# Side-chain substitutions in a nanobody against a RelE/ParE family toxin

A surface that mixes exposed aromatic and aliphatic side chains with charged ones poses a double problem: a binder must cover the nonpolar patches without leaving nearby charges buried and unpaired. The target here, a type II toxin-antitoxin system RelE/ParE family toxin from Flavobacteriaceae, presented such a site, mostly on helices. All structures and binding outcomes below were computed, and none came from an assay.

Target sequence: MIAILWTNRARNDYWQNISYLEEKWTLKEVYHFMDKVEAFLDLLANGNLAFKTTNYKFVYEVPVTKHVSLFYKVASDNSIELLRFWNSYQDPEKFTL

Starting nanobody (VHH) sequence: QVQLVESGGGLVQAGGSLRLSCAASRSINRGYIMGWYRQAPGKQRELVADIMSPYMADYADSVKGRFTIARDNAKNTAYLQMNSLKPEDTAVYYCNARPIVRYSRELWGQGTQVTVSS

Folding the sequences together gives this model.
């Protein structure tokens, strides 16, 4: 199993997405987002997901939902570091890793 | 109303292990982050560990590598496996359920005493 490590930024992004969905949508969308994230993290931990590269070395992007992408880094042979849960409703010029 | 009931506390020698359980009276699966706090006499209550999912668990620095939090949603129960116990781990341990969504209230258990003798 590959270790899943959360950065503070990814943790904050996750909760901001939860807050957004709770405020602008419904609990159904909140739970859907949570379920999708857990499913993708399970795939990452089992080594089944190695997808779209970015301009940053060892950084990958995976769509979690229609509007939210997970950015992660392969930190070692046995660990993945979660970097961002980026919501496409945000200004793309403000995106940083 | 949902109630949290802790069990598994007790007296153990340093280096020993204990497993705490926190059972919820009804399903609170994805609506809450389950966790454990502890409070020693004269000290402030501190977070020990919390968990939302198998991939999203946090630990206090003082317990990393020794304690493991787990969650069994089918049984509405959270577990804290405490290994390599030290006298400084002596405290009342409280189960906590913190709501993910704003319409629910934070829940606390009654506490269970853990005493680690030297």
């Amino acid at each position: 199993m590959i270790a899943i490590l959360w950065t503070n930024r990814a943790r904050n992004d996750y909760w901001q997405n939860i807050s957004y969905l709770e405020e602008k949508w419904t609990l159904k969308e909140v739970y859907h987002f949570m379920d999708k994230v857990e499913a993708f993290l399970d795939l990452l931990a089992n080594g089944n997901l190695a997808f779209k590269t970015t301009n940053y070395k060892f950084v990958y992007e995976v769509p979690v939902t229609k509007h939210v992408s997970l950015f992660y880094k392969v930190a070692s042979d046995n660990s993945i570091e979660l970097l961002r849960f980026w919501n496409s409703y945000q200004d793309p010029e403000k995106f940083t890793l | 109303q949902v109630q949290l009931v802790e069990s598994g506390g007790g007296l153990v020698q340093a280096g020993g292990s204990l497993r705490l359980s926190c059972a919820a009276s009804r399903s609170i699966n994805r609506g809450y982050i389950m966790g454990w706090y502890r409070q020693a006499p004269g000290k402030q209550r501190e977070l020990v560990a919390d968990i939302m999912s198998p991939y999203m668990a946090d630990y206090a620095d003082s317990v990393k590598g020794r304690f493991t939090i787990a969650r069994d949603n089918a049984k509405n129960t959270a577990y804290l496996q405490m290994n390599s116990l030290k006298p400084e781990d002596t405290a009342v341990y409280y189960c906590n359920a913190r709501p993910i969504v704003r319409y629910s209230r934070e829940l606390w258990g009654q506490g269970t005493q853990v005493t680690v003798s030297s």

Residues were numbered sequentially along each chain, without an antibody scheme. The 118-residue nanobody met the target through its three binding loops, CDR1, CDR2 and CDR3. Each variant was made from the best design so far, called the template, and all substitutions were in the binder.

## Gly31Ser/Pro54Asp/Tyr103Gln

This variant changed one residue in each loop. Gly31 had grazed target Tyr31, Pro54 target Glu38, and Tyr103 target Glu22 and Leu27. Predicted affinity declined sharply. No reliable binding pose emerged, and the starting design remained the template. Asp54 may have been repelled by target Glu38, but the three effects could not be separated.

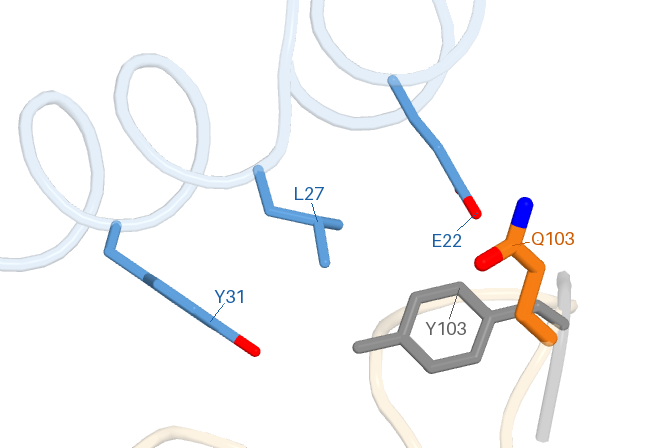
Tyr103Gln is shown with the old side chain in gray, the new one in orange, and target Glu22, Leu27 and Tyr31 in blue. In every panel, a dashed line is a polar contact in that particular model; the discussion ignores those that don't recur across predictions.

## Val101Leu

Val101 in CDR3, which rested against target Glu22 and Leu27, was lengthened to leucine. Against the template, Val101Leu lost on predicted binding. The variant could not be placed with confidence, so contacts offered no explanation. As both residues are nonpolar, shape may have mattered.

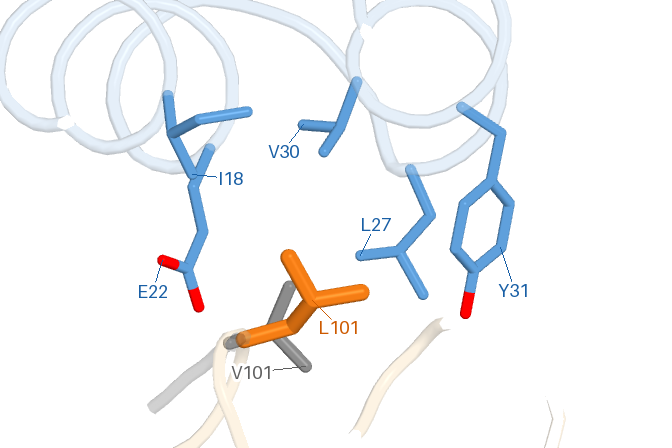
Val101Leu is shown with target Ile18, Glu22, Leu27, Val30 and Tyr31.

## Met56Leu

Leucine replaced Met56 in CDR2, which lay against target Trp6, Tyr14 and Trp15. The substitution was unfavorable for computed binding. Leu56 kept the first two contacts but lost target Trp15, while binder Tyr55 gained target Ile4. The shorter, branched side chain perhaps spanned this aromatic cluster less well in this template.

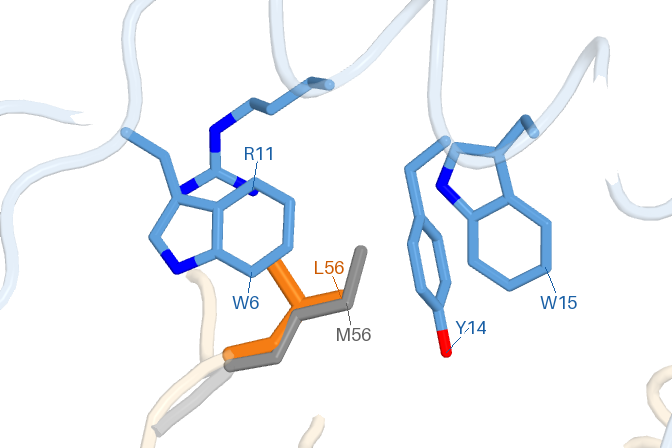
Met56Leu is shown with target Trp6, Arg11, Tyr14 and Trp15.

## Arg30Tyr/Met52Gly/Asp58Asn

In CDR1, Arg30 had touched target Tyr31 and formed a salt bridge with target Asp35. In CDR2, Met52 had covered target Tyr14, Trp15 and Met34, and Asp58 had paired with target Arg11. With all three replaced, the variant was predicted to bind far more weakly than the template. It had no dependable pose. Removing two charges and a nonpolar side chain together probably stripped away too much of the interface.

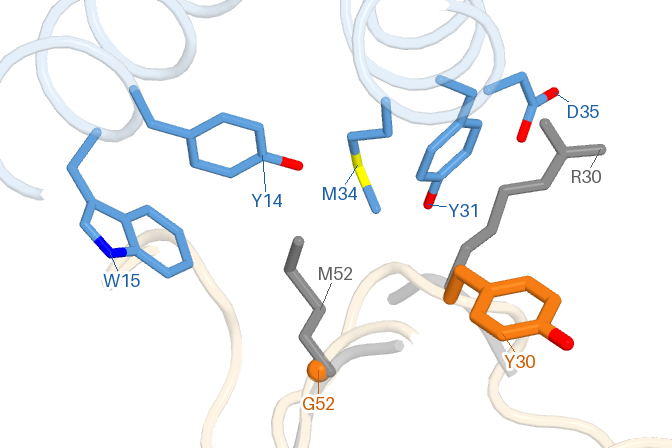
Arg30Tyr and Met52Gly are laid onto the template's pose beside target Tyr14, Trp15, Tyr31, Met34 and Asp35.

## Ile100Met/Arg102Asn

Both substitutions fell in CDR3. Ile100 had contacted target Trp15 and Met34, and Arg102 had engaged target Glu22 through packing and a backbone hydrogen bond. In silico, the pair looked like a large downgrade. The bound arrangement was uncertain. Methionine's flexibility or the loss of a positive charge near the glutamate could have been responsible.

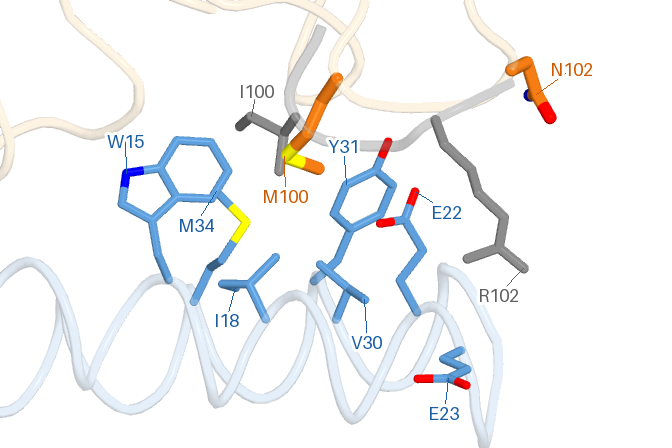
Ile100Met and Arg102Asn are shown with target residues including Trp15, Glu22 and Met34.

## Met52Phe

Met52, seated on target Tyr14, Trp15 and Met34, was changed to phenylalanine. Predicted affinity improved, and the variant became the template. Phe52 kept the same partners, and binder Tyr55 gained target Ile4. A rigid, flat ring probably fitted the aromatic patch better than a flexible chain did.

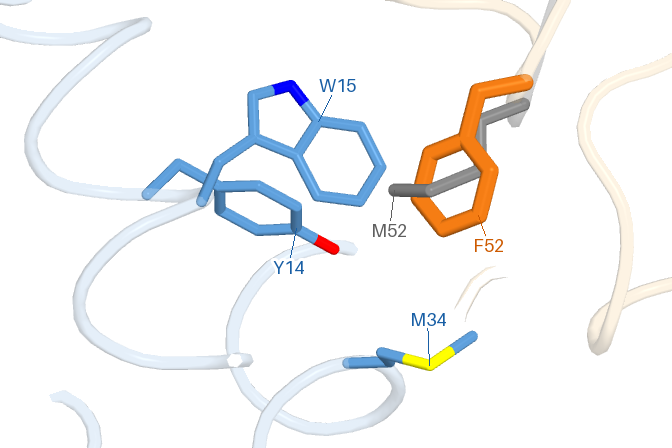
Met52Phe is shown with target Tyr14, Trp15 and Met34.

## Arg30Gln/Gly31Asp

These substitutions made CDR1 more negative. Arg30 had lain against target Tyr31 and Met34 while pairing with target Asp35, and Gly31 had only brushed target Tyr31. The variant lost heavily to the template on modelled binding. No pose could be trusted. Removing a cation and adding an anion near target Asp35 plausibly turned attraction into repulsion.

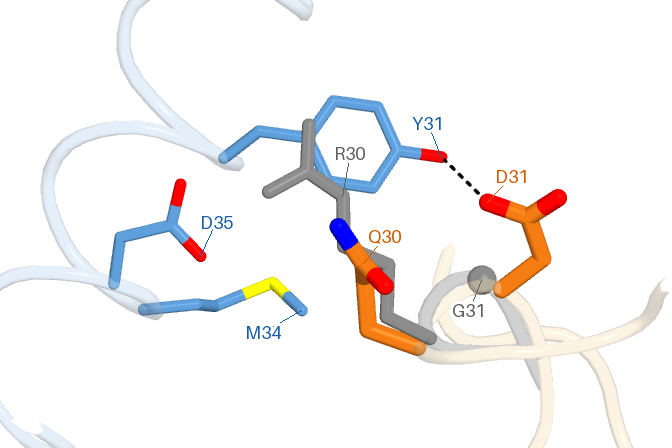
Arg30Gln and Gly31Asp are shown with target Tyr31, Met34 and Asp35.

## Arg30His

Here histidine replaced Arg30 alone, the partner of target Tyr31, Met34 and Asp35. The substitution was strongly unfavorable for predicted binding, and the complex was poorly defined. Histidine is shorter and mostly uncharged, which suggested that arginine's reach and salt bridge were important. Their loss may also have hurt the earlier variants that replaced it.

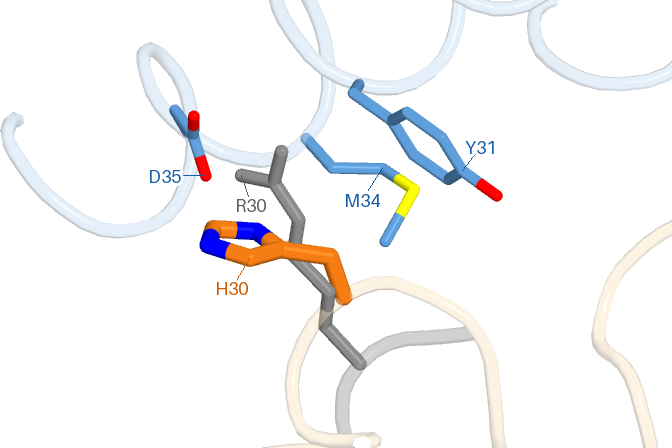
Arg30His is shown with target Tyr31, Met34 and Asp35.

## Val101Phe

Val101, still against target Glu22 and Leu27, was enlarged to phenylalanine. The variant was predicted to bind more tightly and became the template. Phe101 retained both contacts and reached target Val30, although binder Ile100 lost target Met34. Because leucine had done worse than valine, the gain probably came from the ring's shape and not simply from added bulk.

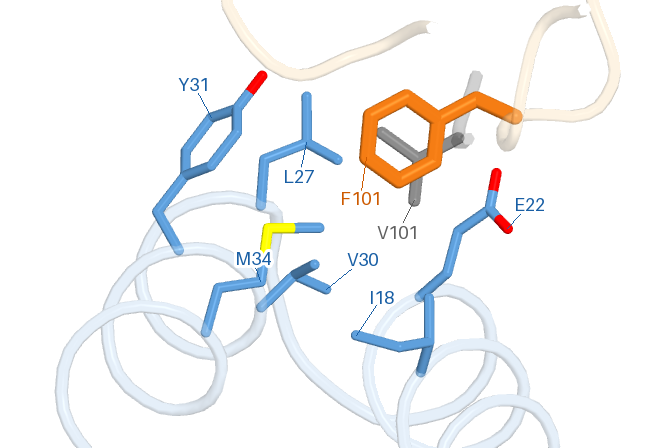
Val101Phe is shown with target residues including Ile18, Glu22, Leu27 and Val30.

## Gly31Leu/Met56Leu

Leucines replaced Gly31, which had no stable target contact, and Met56, which lay on target Trp6, Tyr14 and Trp15. By computation this was an upgrade, and both substitutions were carried forward. Leu31 met target Tyr31 and Met34, and Leu56 this time kept all of methionine's partners. Binder Phe52 and Phe101 gained target Ile18, while Phe101 left target Val30 and binder Arg102 lost its hydrogen bond to target Glu22. New packing by Leu31 was a plausible cause, given the earlier Met56Leu result, but Gly31Leu was never tested alone.

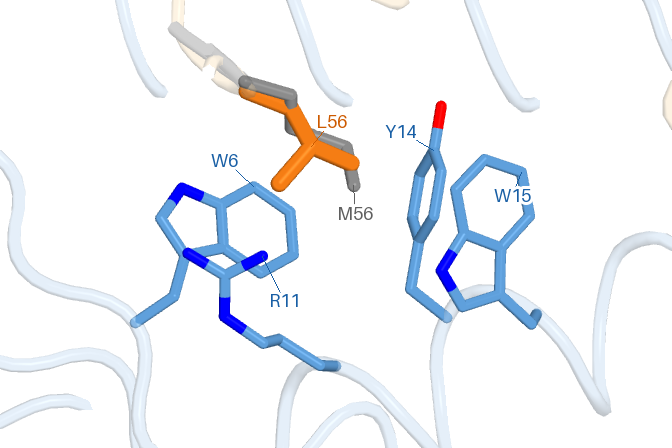
Met56Leu is shown with target Trp6, Arg11, Tyr14 and Trp15.

## Phe52Ile

Isoleucine replaced Phe52, which now touched target Tyr14, Trp15, Ile18 and Met34. Computed affinity declined steeply. Ile52 reached only target Trp15 and Met34, and binder Leu31 shifted from target Met34 to Leu27. The smaller, branched side chain apparently could not cover the same surface as the ring.

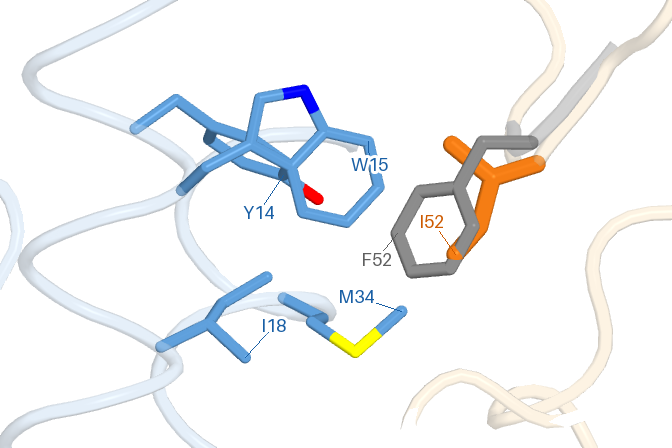
Phe52Ile is shown with target Tyr14, Trp15, Ile18 and Met34.

## Ser53Thr/Pro54Lys/Ala57Thr

Three CDR2 residues changed together. Ser53 had no lasting contact, Pro54 rested on target Glu38, and Ala57 skimmed target Arg11. The variant won on predicted binding and became the template.

Lys54 kept the contact with target Glu38 and formed a salt bridge with target Asp42. Thr57 made a backbone hydrogen bond to target Arg11, and Thr53 lightly touched target Tyr14 and Glu38. Binder Leu31, Tyr55 and Leu56 gained target Leu27, Glu38 and Arg11, respectively. In exchange, binder Phe52 lost target Ile18, and salt bridges disappeared between binder Arg30 and target Glu38 and between binder Asp58 and target Arg11. A cation beside two target acids probably helped, although no substitution was isolated.

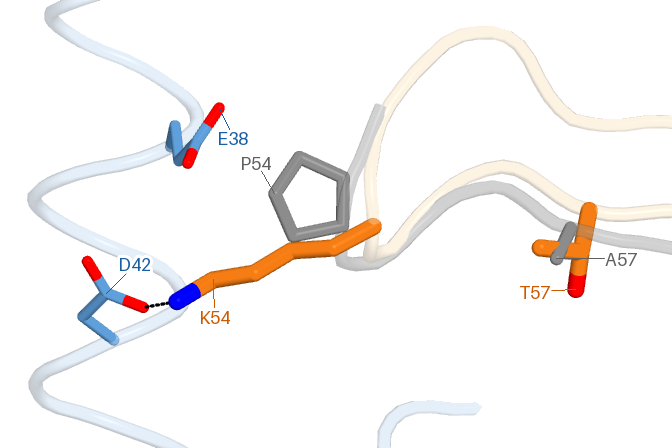
Pro54Lys and Ala57Thr are shown with target Glu38 and Asp42.

## Phe52Trp

Phe52, lying on target Tyr14, Trp15 and Met34, was enlarged to tryptophan. This was unfavorable for modelled binding. Trp52 added target Ile18, and binder Asp58, Phe101 and Tyr103 gained interactions with target Arg11, Ser19 and Glu22, respectively. However, binder Leu31 lost target Met34, and binder Ile33 and Leu56 both lost target Trp15. The larger ring may have crowded its neighbors off the nonpolar patch.

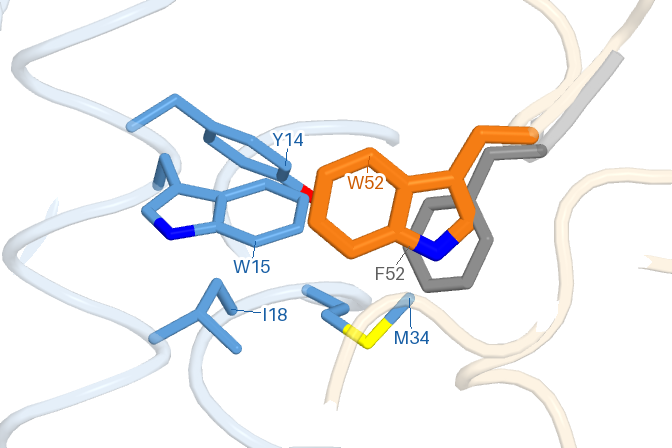
Phe52Trp is shown with target Tyr14, Trp15, Ile18 and Met34.

## Thr53Met

Methionine replaced Thr53, which made only glancing contact with target Tyr14 and Glu38. Variant and template were predicted to bind about equally, so threonine stayed. Met53 settled against target Met34 and Glu38, binder Lys54 gained a backbone hydrogen bond to target Glu38, and binder Phe101 regained target Val30. Losses in CDR1 may have offset this, as Arg30 left target Met34 and Leu31 left target Leu27.

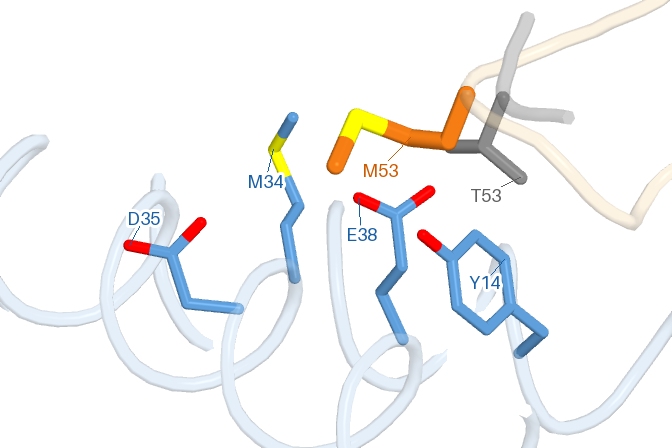
Thr53Met is shown with target Tyr14, Met34, Asp35 and Glu38.

## Phe101Leu

Phe101, spanning target Ile18, Glu22 and Leu27, was changed to leucine. In silico, this looked like a downgrade. Leu101 touched only target Glu22, which suggested that the ring was needed to reach the nonpolar residues on either side.

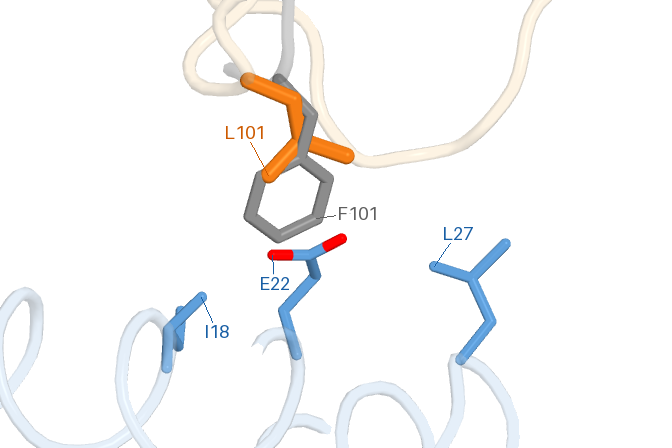
Phe101Leu is shown with target Ile18, Glu22 and Leu27.

## Ile33Val/Phe101Leu

The same replacement of Phe101 was combined with shortening Ile33, a CDR1 residue resting on target Trp15. Predicted affinity declined. Val33 scarcely reached that tryptophan, and Leu101 again held only target Glu22, although binder Leu31 gained target Val30 and binder Phe52 gained target Ile18. Phe101Leu alone could account for the result, leaving the effect of Ile33Val unresolved.

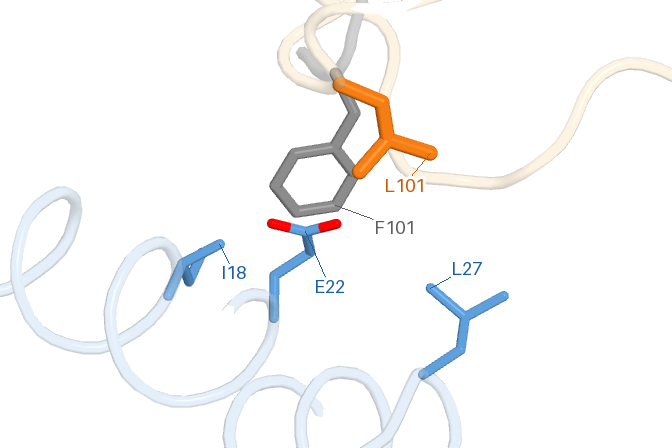
The Phe101Leu substitution of this pair is shown with target Ile18, Glu22 and Leu27.

## Thr57Tyr

Tyrosine replaced Thr57, which had a backbone hydrogen bond to target Arg11. The variant roughly tied with the template on computed binding and was not adopted. Tyr57 kept the bond, and binder Tyr103 gained a hydrogen bond to target Glu22. An interaction made through the backbone probably depended little on the side chain.

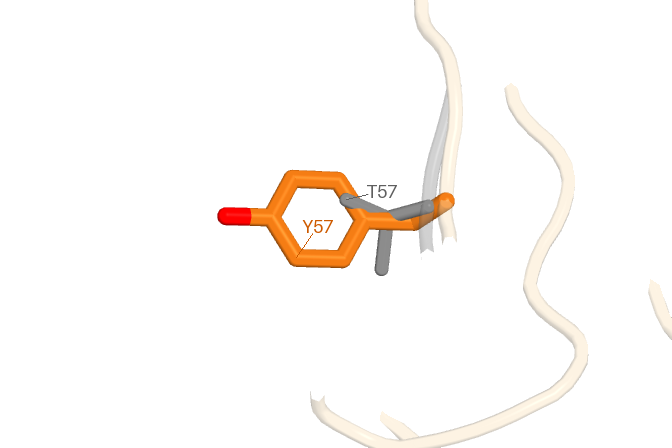
Thr57Tyr is shown with no target residue close enough to be drawn.

## The overall best design

The best design carried Gly31Leu/Met52Phe/Ser53Thr/Pro54Lys/Met56Leu/Ala57Thr/Val101Phe. It was predicted to bind far better than the starting nanobody, with a confidently modelled interface.

Final sequence: QVQLVESGGGLVQAGGSLRLSCAASRSINRLYIMGWYRQAPGKQRELVADIFTKYLTDYADSVKGRFTIARDNAKNTAYLQMNSLKPEDTAVYYCNARPIFRYSRELWGQGTQVTVSS

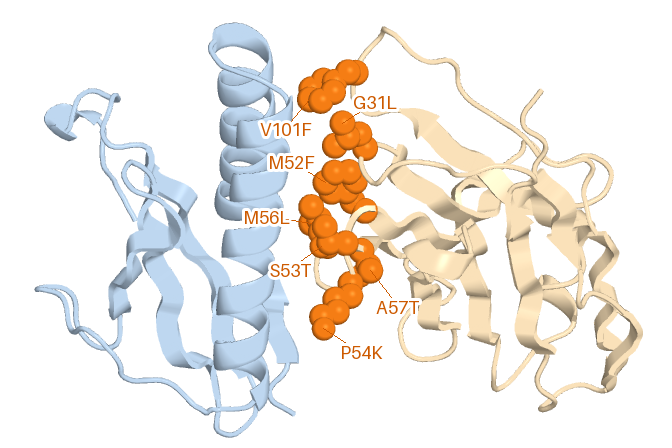
The final complex is shown with the target in pale blue, the binder in pale orange, and side chains that differ from the start as orange spheres.

## What this target wants from a binder

The predictions favored a nonpolar center built on two binder phenylalanines. At position 52, over target Tyr14, Trp15 and Met34, phenylalanine surpassed methionine, isoleucine and tryptophan. At position 101, against target Ile18, Glu22 and Leu27, it surpassed valine and leucine. Binder Ile33, Leu56 and Ile100 surrounded target Trp15, while binder Leu31 covered target Leu27, Tyr31 and Met34. Binder Tyr55, never varied, extended the interface to target Ile4, Leu41 and Ala45 and hydrogen-bonded to target Trp6 and Asp42.

Along the acidic helix, the favored design placed long cations: binder Arg30 opposite target Asp35 and, on less direct evidence, binder Lys54 opposite target Asp42. Binder positions 53 and 57 accepted larger side chains without clear benefit.

The predictions argued against replacing binder Arg30, shrinking either phenylalanine, or enlarging position 52 to tryptophan. Aspartate at binder position 31 or 54 also appeared best avoided, although each was tested only alongside other substitutions.